Student: The target is a putative gamma-glutamylcyclotransferase from Ectocarpus.

Target sequence: MEDAAPVGAAAASAASPSAADGHGEDTPLFVYGTLMNEKVLFALLKRVPSTRKANLSGYHRFRIKDHVFPAIRPREGGGVEGLLMTGLDAREKLIFDLFEDEDYHKVDVQVKVEACEDATQTATCYVWNASAEDQLYETWEPTRHFTEDGPVPDYVAMVERFSKEIQEEGLLENTSTAVDVAA

Starting minibinder: MVTRKQLRSLKERIGNPKRFLFILKVLAEYGLINFEDPETREFFIRMVREAAEEAGASPEYVERILRLA

Co-folded model of the target and the binder:
């Protein structure tokens, strides 16, 4: 049905418009795919946000037909190793949402942060839509499917182009009303 | 606020109507389109309908986007 721009593990559909209102609090994001790569993050944001290793239970990380980036869906007994990303401002959350694919939606999940594994922490996570589940297969492994000697350089170049396209002519450099007011 | 000129330019740069339609949705959700200006609101609606037709987007998806206006 759709073949959206290449988007990383943190890509999400806007399942809830209120979730896209720039929840300005420091709500952390759990990333599990191409957005774990620092070159991708720098290409997209011009900085690398603070991250900590974290694990998400009850999900499986799949490959997606014809894409280098992964998706996750619920699976009893499953587990996903990823990163908890903090300190994103509203503009950066907008950039992530613009980078998204319509086949993801945002879900609040509980993750166990490394070194704090006695407690869970709530994070926003991009989960693949059930309507597109037939595109998912196997298991996505960053060390096999997103390597520096494989797809990473071309993917980073694509992200750099995307970032330029959406930020050209000051599109996202609006006043505080553009960032702080979700009308 | 995103201007009509910026939206025209963005459409040219993105090219893919499905991607452009999704971007319009996100910009609207973030309150970056000034729907209080009737000319901007009408322009947004036209761009959504044109992109949706080119992309073959479902009527339900299009209506969800237009409801933001």
């Amino acid at each position: 049905m759709e073949d959206a721009a290449p988007v990383g593990a943190a890509a999400a559909s806007a399942a809830s418009p209120s979730a896209a209102d720039g929840h300005g609090e420091d709500t952390p994001l759990f990333v599990y795919g191409t957005l774990m790569n620092e070159k991708v993050l720098f290409a997209l944001l011009k900085r690398v946000p603070s991250t900590r290793k974290a694990n998400l239970s009850g999900y499986h990380r799949f490959r997606i037909k014809d894409h280098v980036f992964p998706a996750i869906r619920p699976r009893e007994g499953g587990g996903v190793e990823g990163l908890l990303m903090t300190g994103l401002d509203a503009r950066e959350k907008l950039i992530f949402d613009l980078f998204e694919d319509e086949d993801y939606h945002k879900v609040d999940v509980q993750v166990k942060v490394e070194a704090c594994e006695d407690a869970t922490q709530t994070a926003t996570c991009y989960v693949w839509n059930a309507s597109a589940e037939d595109q998912l297969y196997e298991t996505w492994e960053p060390t096999r499917h997103f390597t520096e000697d494989g797809p990473v350089p071309d993917y980073v170049a694509m992200v750099e182009r995307f970032s330029k396209e959406i930020q050209e002519e000051g599109l996202l450099e609006n006043t505080s009303t553009a960032v702080d007011v979700a009308a | 606020m995103v201007t009509r000129k910026q939206l025209r330019s963005l459409k040219e740069r993105i090219g893919n109507p499905k991607r452009f339609l999704f971007i319009l949705k996100v910009l609207a959700e973030y309150g970056l389109i000034n729907f209080e200006d009737p000319e901007t609101r009408e322009f947004f609606i036209r761009m959504v309908r044109e992109a949706a037709e080119e992309a073959g987007a479902s009527p339900e998806y299009v209506e969800r986007i237009l409801r933001l206006a």

Tutor: All the structures and binding effects we discuss are computed, and none is measured.

Student: What does K25V do to the binder?

Tutor: Computed binding goes down, so the starting design remains the current lead. The binder's Lys25, in helix 2, has no steady target contact, and valine only grazes the target's Ser16. The pose shifts, however. The binder's Leu10 gains contact with the target's Glu169, but its Gln6 leaves the target's Leu171 and its Arg13 loses contacts with the target's Glu165 and Glu168. The cost may therefore be indirect.

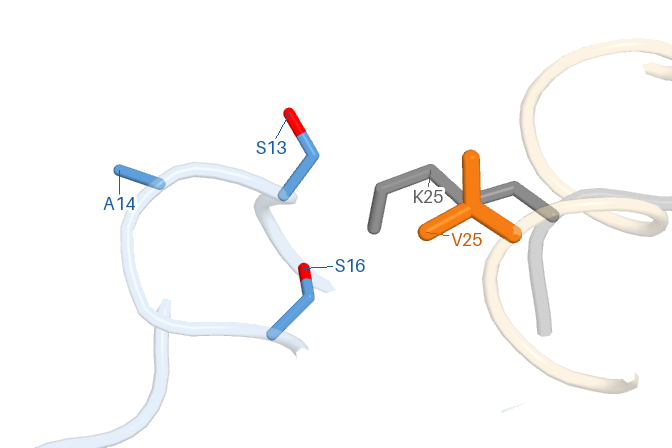
K25V is shown near the target's Ser13, Ala14 and Ser16, with the old side chain gray, the new one orange and target residues blue. The close-ups each come from a single predicted structure, whose polar contacts are dashed; the text goes by what most predictions agree on, which may be fewer bonds.

Student: How about Q6E/I14L/E29K?

Tutor: This mutant is computed to be strongly unfavorable. In the current lead, Gln6 of helix 1 hydrogen-bonds to the target's Glu169 backbone and rests against its Leu171. The binder's Ile14 meets the target's Glu165, while its Glu29 is peripheral. The mutant cannot be placed reliably on the target. A new negative charge near the target's Glu169 might contribute, but the three edits cannot be separated.

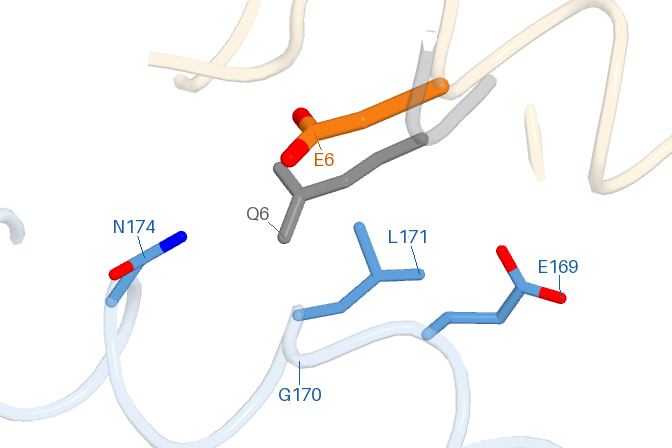
Q6E is shown with the target's Glu169, Gly170, Leu171 and Asn174.

Student: And L27P/L32M?

Tutor: The pair is predicted to destabilize the complex severely, leaving no dependable binding arrangement. The binder's Leu27 has no steady target contact here, and its loop residue Leu32 only brushes the target. Proline lacks the backbone NH that a helix needs, so disruption of helix 2 is plausible, though methionine may share the blame.

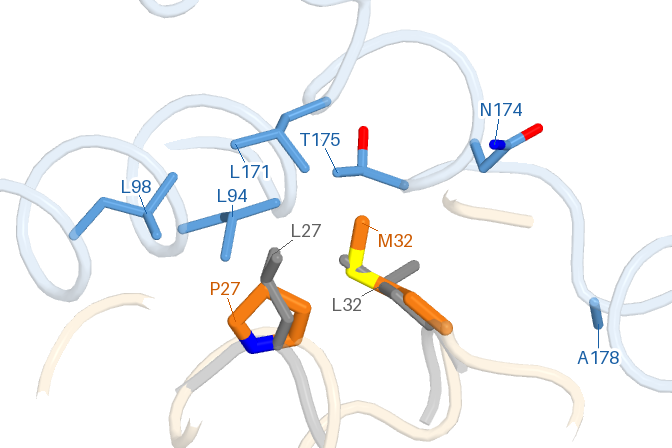
L27P/L32M is shown with the target's Leu94, Leu98, Leu171, Asn174, Thr175 and Ala178.

Student: What happens with R13L/F22V/E29R?

Tutor: Computed binding falls sharply. The binder's Arg13 normally forms a salt bridge with the target's Glu168 and hydrogen-bonds to its Glu165 backbone, neither of which a leucine side chain can do. The binder's Phe22 covers the target's Leu98 and Glu100 through Glu102, a long reach for valine. Either loss could matter, as could the peripheral E29R, but the mutant's placement is too uncertain to read.

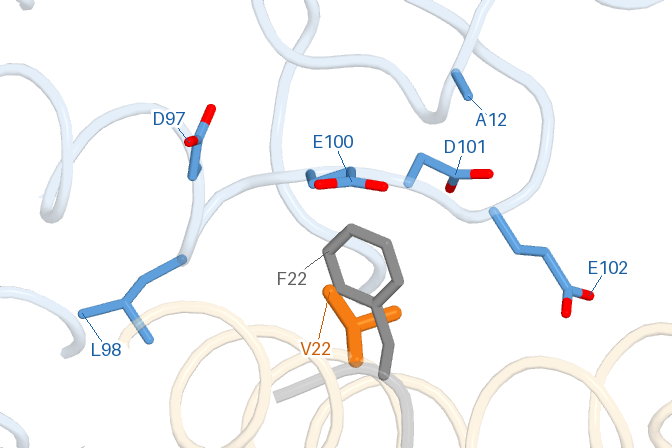
F22V is shown with the target's Asp97, Leu98, Glu100, Asp101 and Glu102.

Student: What about Q6K alone?

Tutor: It is computed to be unfavorable. Like the binder's Gln6, lysine lies against the target's Leu171, but its hydrogen bond goes to the target's Gly170 backbone instead of the Glu169 backbone. Glutamine's geometry may suit this loop better, and the added positive charge forms no salt bridge.

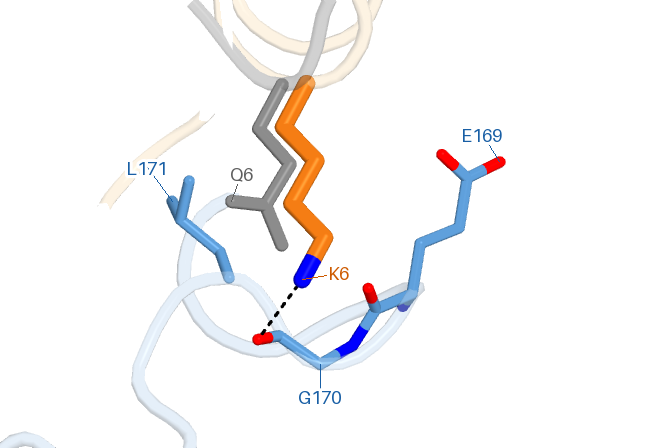
Q6K is shown with the target's Glu169, Gly170 and Leu171.

Student: How does V26N fare?

Tutor: The edit is predicted to destabilize the complex. Both residues at this helix 2 position touch the target's Asp97 and Leu98, and the binder's Ile23 even gains contact with the target's Ile166. The contacts alone do not explain the drop. One inference is that asparagine's amide gives up water beside a leucine without gaining a hydrogen bond.

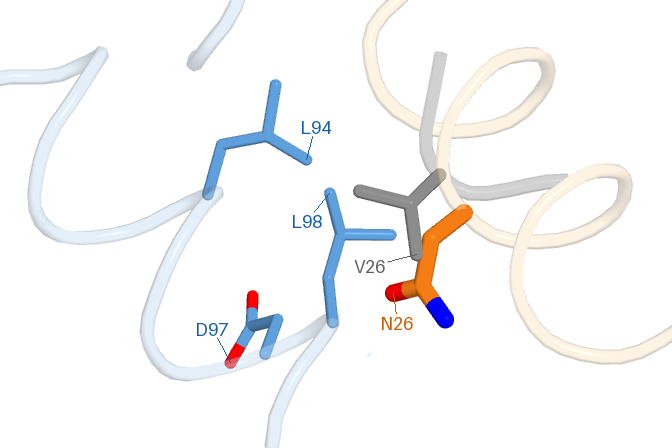
V26N is shown with the target's Leu94, Asp97 and Leu98.

Student: What comes of M1S/K18R/Y61R?

Tutor: Computed binding goes up, and this mutant becomes the current lead. The binder's Lys18, in helix 2, pairs only with the target's Glu102, whereas arginine forms salt bridges with Asp101, Glu102 and Asp103. In helix 4, the binder's Tyr61 hardly reaches that Glu102, but Arg61 lies against it and adds a salt bridge. Position 1 loses its backbone hydrogen bond to the target's Asn174. Matching an acidic loop with broad, positive side chains probably helps, though no single edit can take the credit.

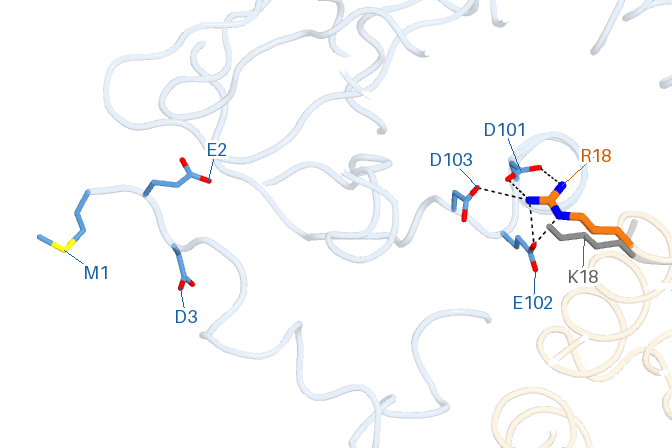
K18R is shown with the target's Asp101, Glu102 and Asp103, along with its Met1, Glu2 and Asp3.

Student: And L10I/R13H/L27E?

Tutor: That combination is computed to be highly unfavorable, with no trustworthy fit to the target. In the current lead, Leu10 nestles against the target's Ile166 and Leu171, and Arg13 pairs with the target's Glu168 and Glu169. Isoleucine changes the shape, and histidine is shorter than arginine and mostly uncharged. L27E also puts an acid near the target's Leu98 and Leu172. Any of these could be responsible.

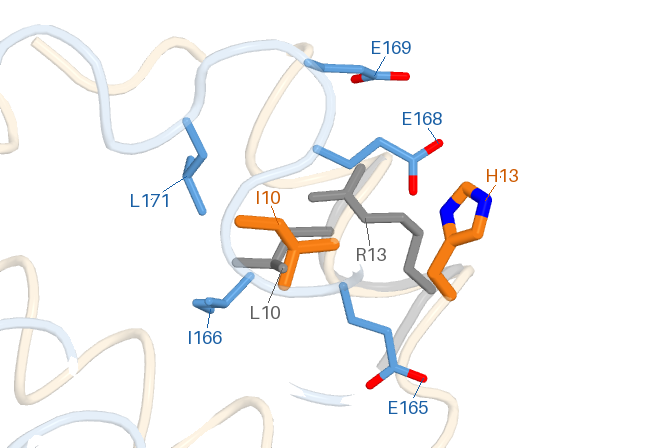
L10I/R13H is overlaid on the earlier design's pose, with the target's Glu165, Ile166, Glu168, Glu169 and Leu171.

Student: What does S9K/R19M/R61S give?

Tutor: A large drop in computed binding. The binder's Lys9 replaces serine's hydrogen bond to the target's Glu169 with a salt bridge. But its Met19 loses arginine's hydrogen bonds to the target's Leu98 and Glu100 backbone, and its Ser61 loses the salt bridge to the target's Glu102. Neither keeps a steady contact, and those losses seem to outweigh any gain.

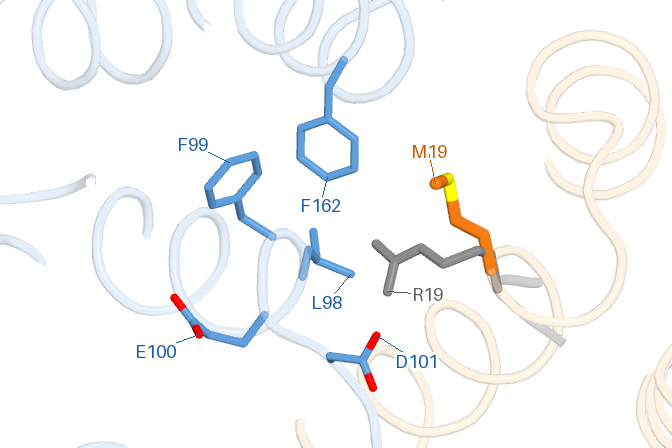
R19M is shown with the target's Leu98, Phe99, Glu100, Asp101 and Phe162.

Student: How about R19K?

Tutor: It is predicted to stabilize the complex and is carried into the current lead. The binder's Lys19, in helix 2, keeps the hydrogen bonds to the target's Leu98 and Glu100 backbone, adds one to the Phe99 backbone, and meets the target's Phe162. Lysine's compact ammonium group can donate in three directions, which may fit these clustered carbonyls better than arginine's flat tip.

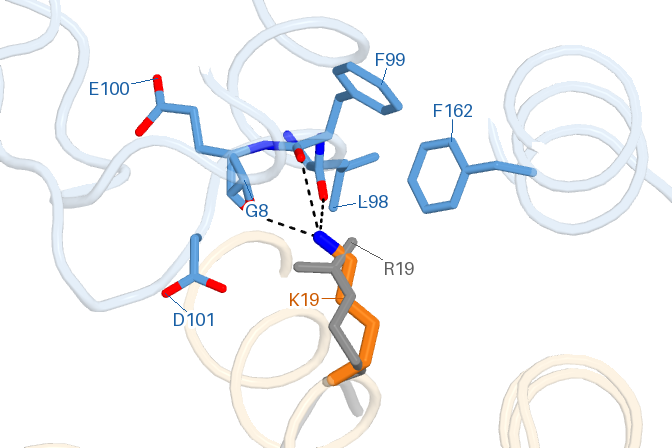
R19K is shown with the target's Leu98, Phe99, Glu100, Asp101 and Phe162.

Student: What is the effect of K19V/E29L/Y30V?

Tutor: Computed binding goes down steeply, and the binder's position becomes uncertain. Valine cannot supply the hydrogen bonds of the binder's Lys19. Nor can it imitate the binder's Tyr30, which lies against the target's Leu94 and Asp97 and hydrogen-bonds to the latter. The binder's Glu29 has no steady contact, so the valines are the likelier causes, though neither is isolated.

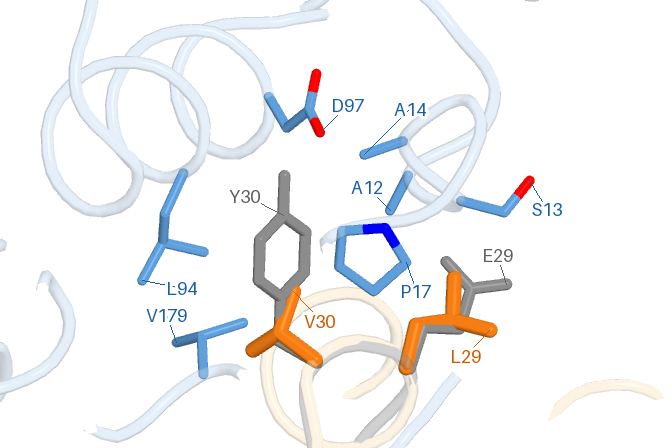
E29L/Y30V is overlaid on the earlier design's pose, with target residues including Ala12, Ser13, Leu94 and Asp97.

Student: And S9T/L27H?

Tutor: These edits are predicted to destabilize the complex greatly, and no reliable arrangement emerges. The binder's Ser9 hydrogen-bonds to the target's Glu169, and its Leu27 now touches the target's Leu98. Threonine keeps a hydroxyl but is less suited to helices, while histidine brings polarity to a nonpolar contact. Leucine's replacement is a reasonable suspect, but it has not been changed alone.

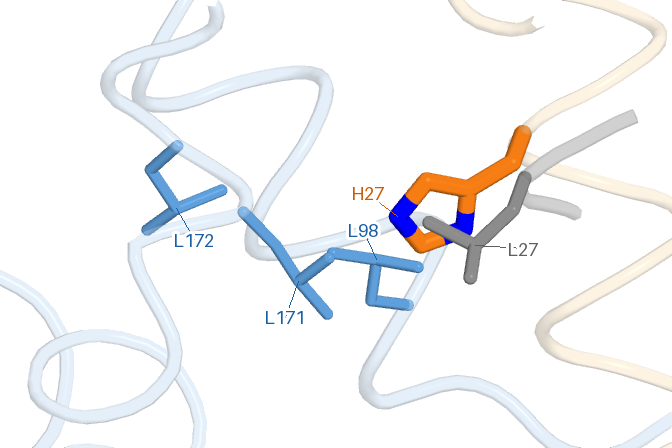
L27H is shown with the target's Leu98, Leu171 and Leu172.

Student: What about E29I/Y30W/L32T?

Tutor: The mutant is computed to be very unfavorable and has no well-defined place on the target. Tryptophan is bulkier than the binder's Tyr30 and lacks its hydroxyl for bonding to the target's Asp97. Threonine shortens the binder's Leu32, which rests on the target's Thr175, while position 29 has no steady contact to lose. Keeping an aromatic ring at position 30 is not enough in this combination.

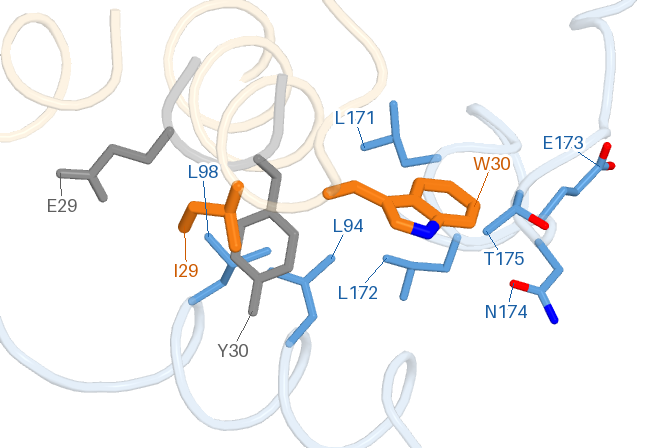
E29I/Y30W is shown with target residues including Leu94, Leu98, Leu171, Leu172 and Thr175.

Student: How does R13E/I23F turn out?

Tutor: Computed binding declines markedly. The binder's Glu13 gives up arginine's salt bridges and sits close to like charges on the target's Glu165 and Glu169. Its Phe23 extends isoleucine's contact with the target's Leu98 to Phe162 and Ile166, but its Lys19 loses that Phe162 and its Gln6 loses the target's Leu171. Repulsion is a likely cause, and the larger ring might also displace its neighbors.

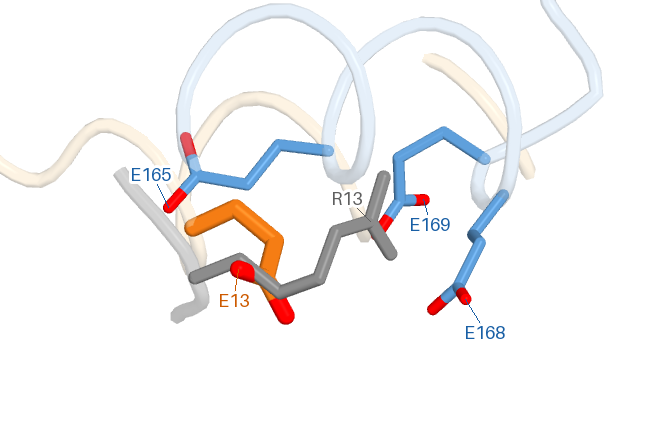
R13E is shown with the target's Glu165, Glu168 and Glu169.

Student: What happens with F22H/M47L?

Tutor: The pair is computed to be favorable, and both edits join the current lead. The binder's Phe22 lies across the target's Leu98 and Glu100 through Glu102 without hydrogen bonding. His22 keeps the Glu102 contact and hydrogen-bonds to the target's Asp97 and Glu100 backbone, so a polar ring appears to suit this spot. Binder position 47, in helix 3, has no steady target contact either way, though an effect through the fold cannot be excluded.

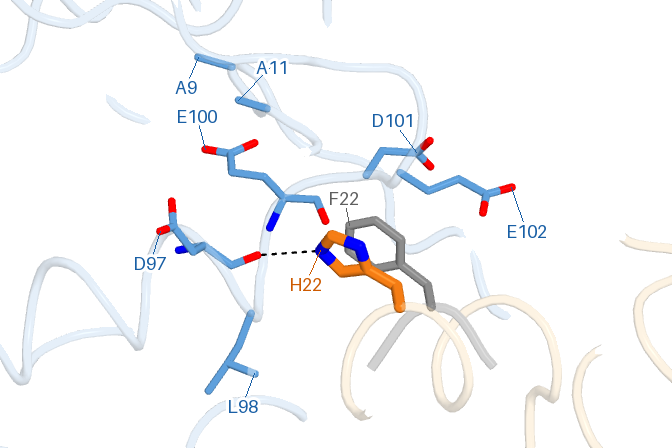
F22H is shown with the target's Asp97, Leu98, Glu100, Asp101 and Glu102.

Student: And V26R?

Tutor: It is predicted to destabilize the complex substantially. The binder's Arg26 keeps valine's contacts with the target's Asp97 and Leu98, and adds a salt bridge to Glu100 and hydrogen bonds to Tyr126 and the Asp97 backbone. Yet the binder's Leu27 loses the target's Leu98. Taken with V26N, this suggests that compact, nonpolar packing is worth more here than extra polar bonds.

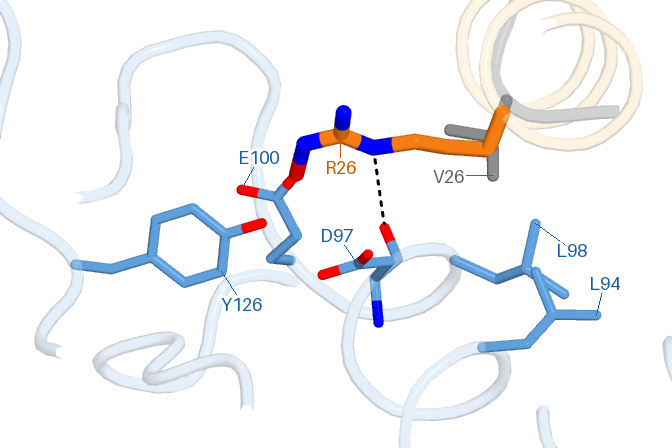
V26R is shown with the target's Leu94, Asp97, Leu98, Glu100 and Tyr126.

Student: Which design is best overall?

Tutor: The one carrying M1S/K18R/R19K/F22H/M47L/Y61R. Its computed binding is far above the starting design's, and its interface is predicted with confidence.

Final minibinder: SVTRKQLRSLKERIGNPRKFLHILKVLAEYGLINFEDPETREFFIRLVREAAEEAGASPERVERILRLA

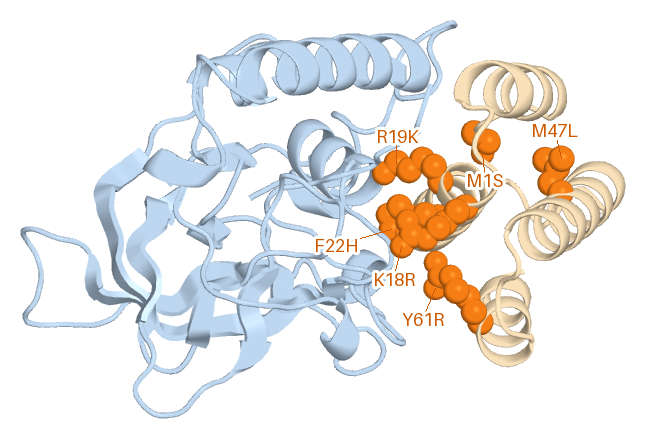
The whole final complex is shown with the target pale blue, the binder pale orange and the side chains that differ from the start as orange spheres.

Student: So what does this target want from a binder?

Tutor: The predictions favor positive side chains facing two acidic patches: the binder's Arg18 and Arg61 at the target's Asp101 to Asp103, and its Arg13 at the target's Glu168 and Glu169. They also favor well-placed hydrogen bond donors. The binder's Lys19 and His22 engage the target's backbone from Asp97 to Glu100, its Tyr30 meets the target's Asp97, and its Gln6 and Ser9 meet the target's Glu169. Nonpolar binder residues Leu10, Ile23, Val26 and Leu27 together cover the target's Leu98, Ile166 and Leu171.

The predictions argue against polar replacements for the binder's Val26, and against replacing its Gln6 or Lys25 with lysine and valine respectively. With less certainty, since these edits come in groups, they disfavor removing the positive charge at binder position 13 or 19, replacing its Tyr30, and putting proline or a polar residue at its position 27.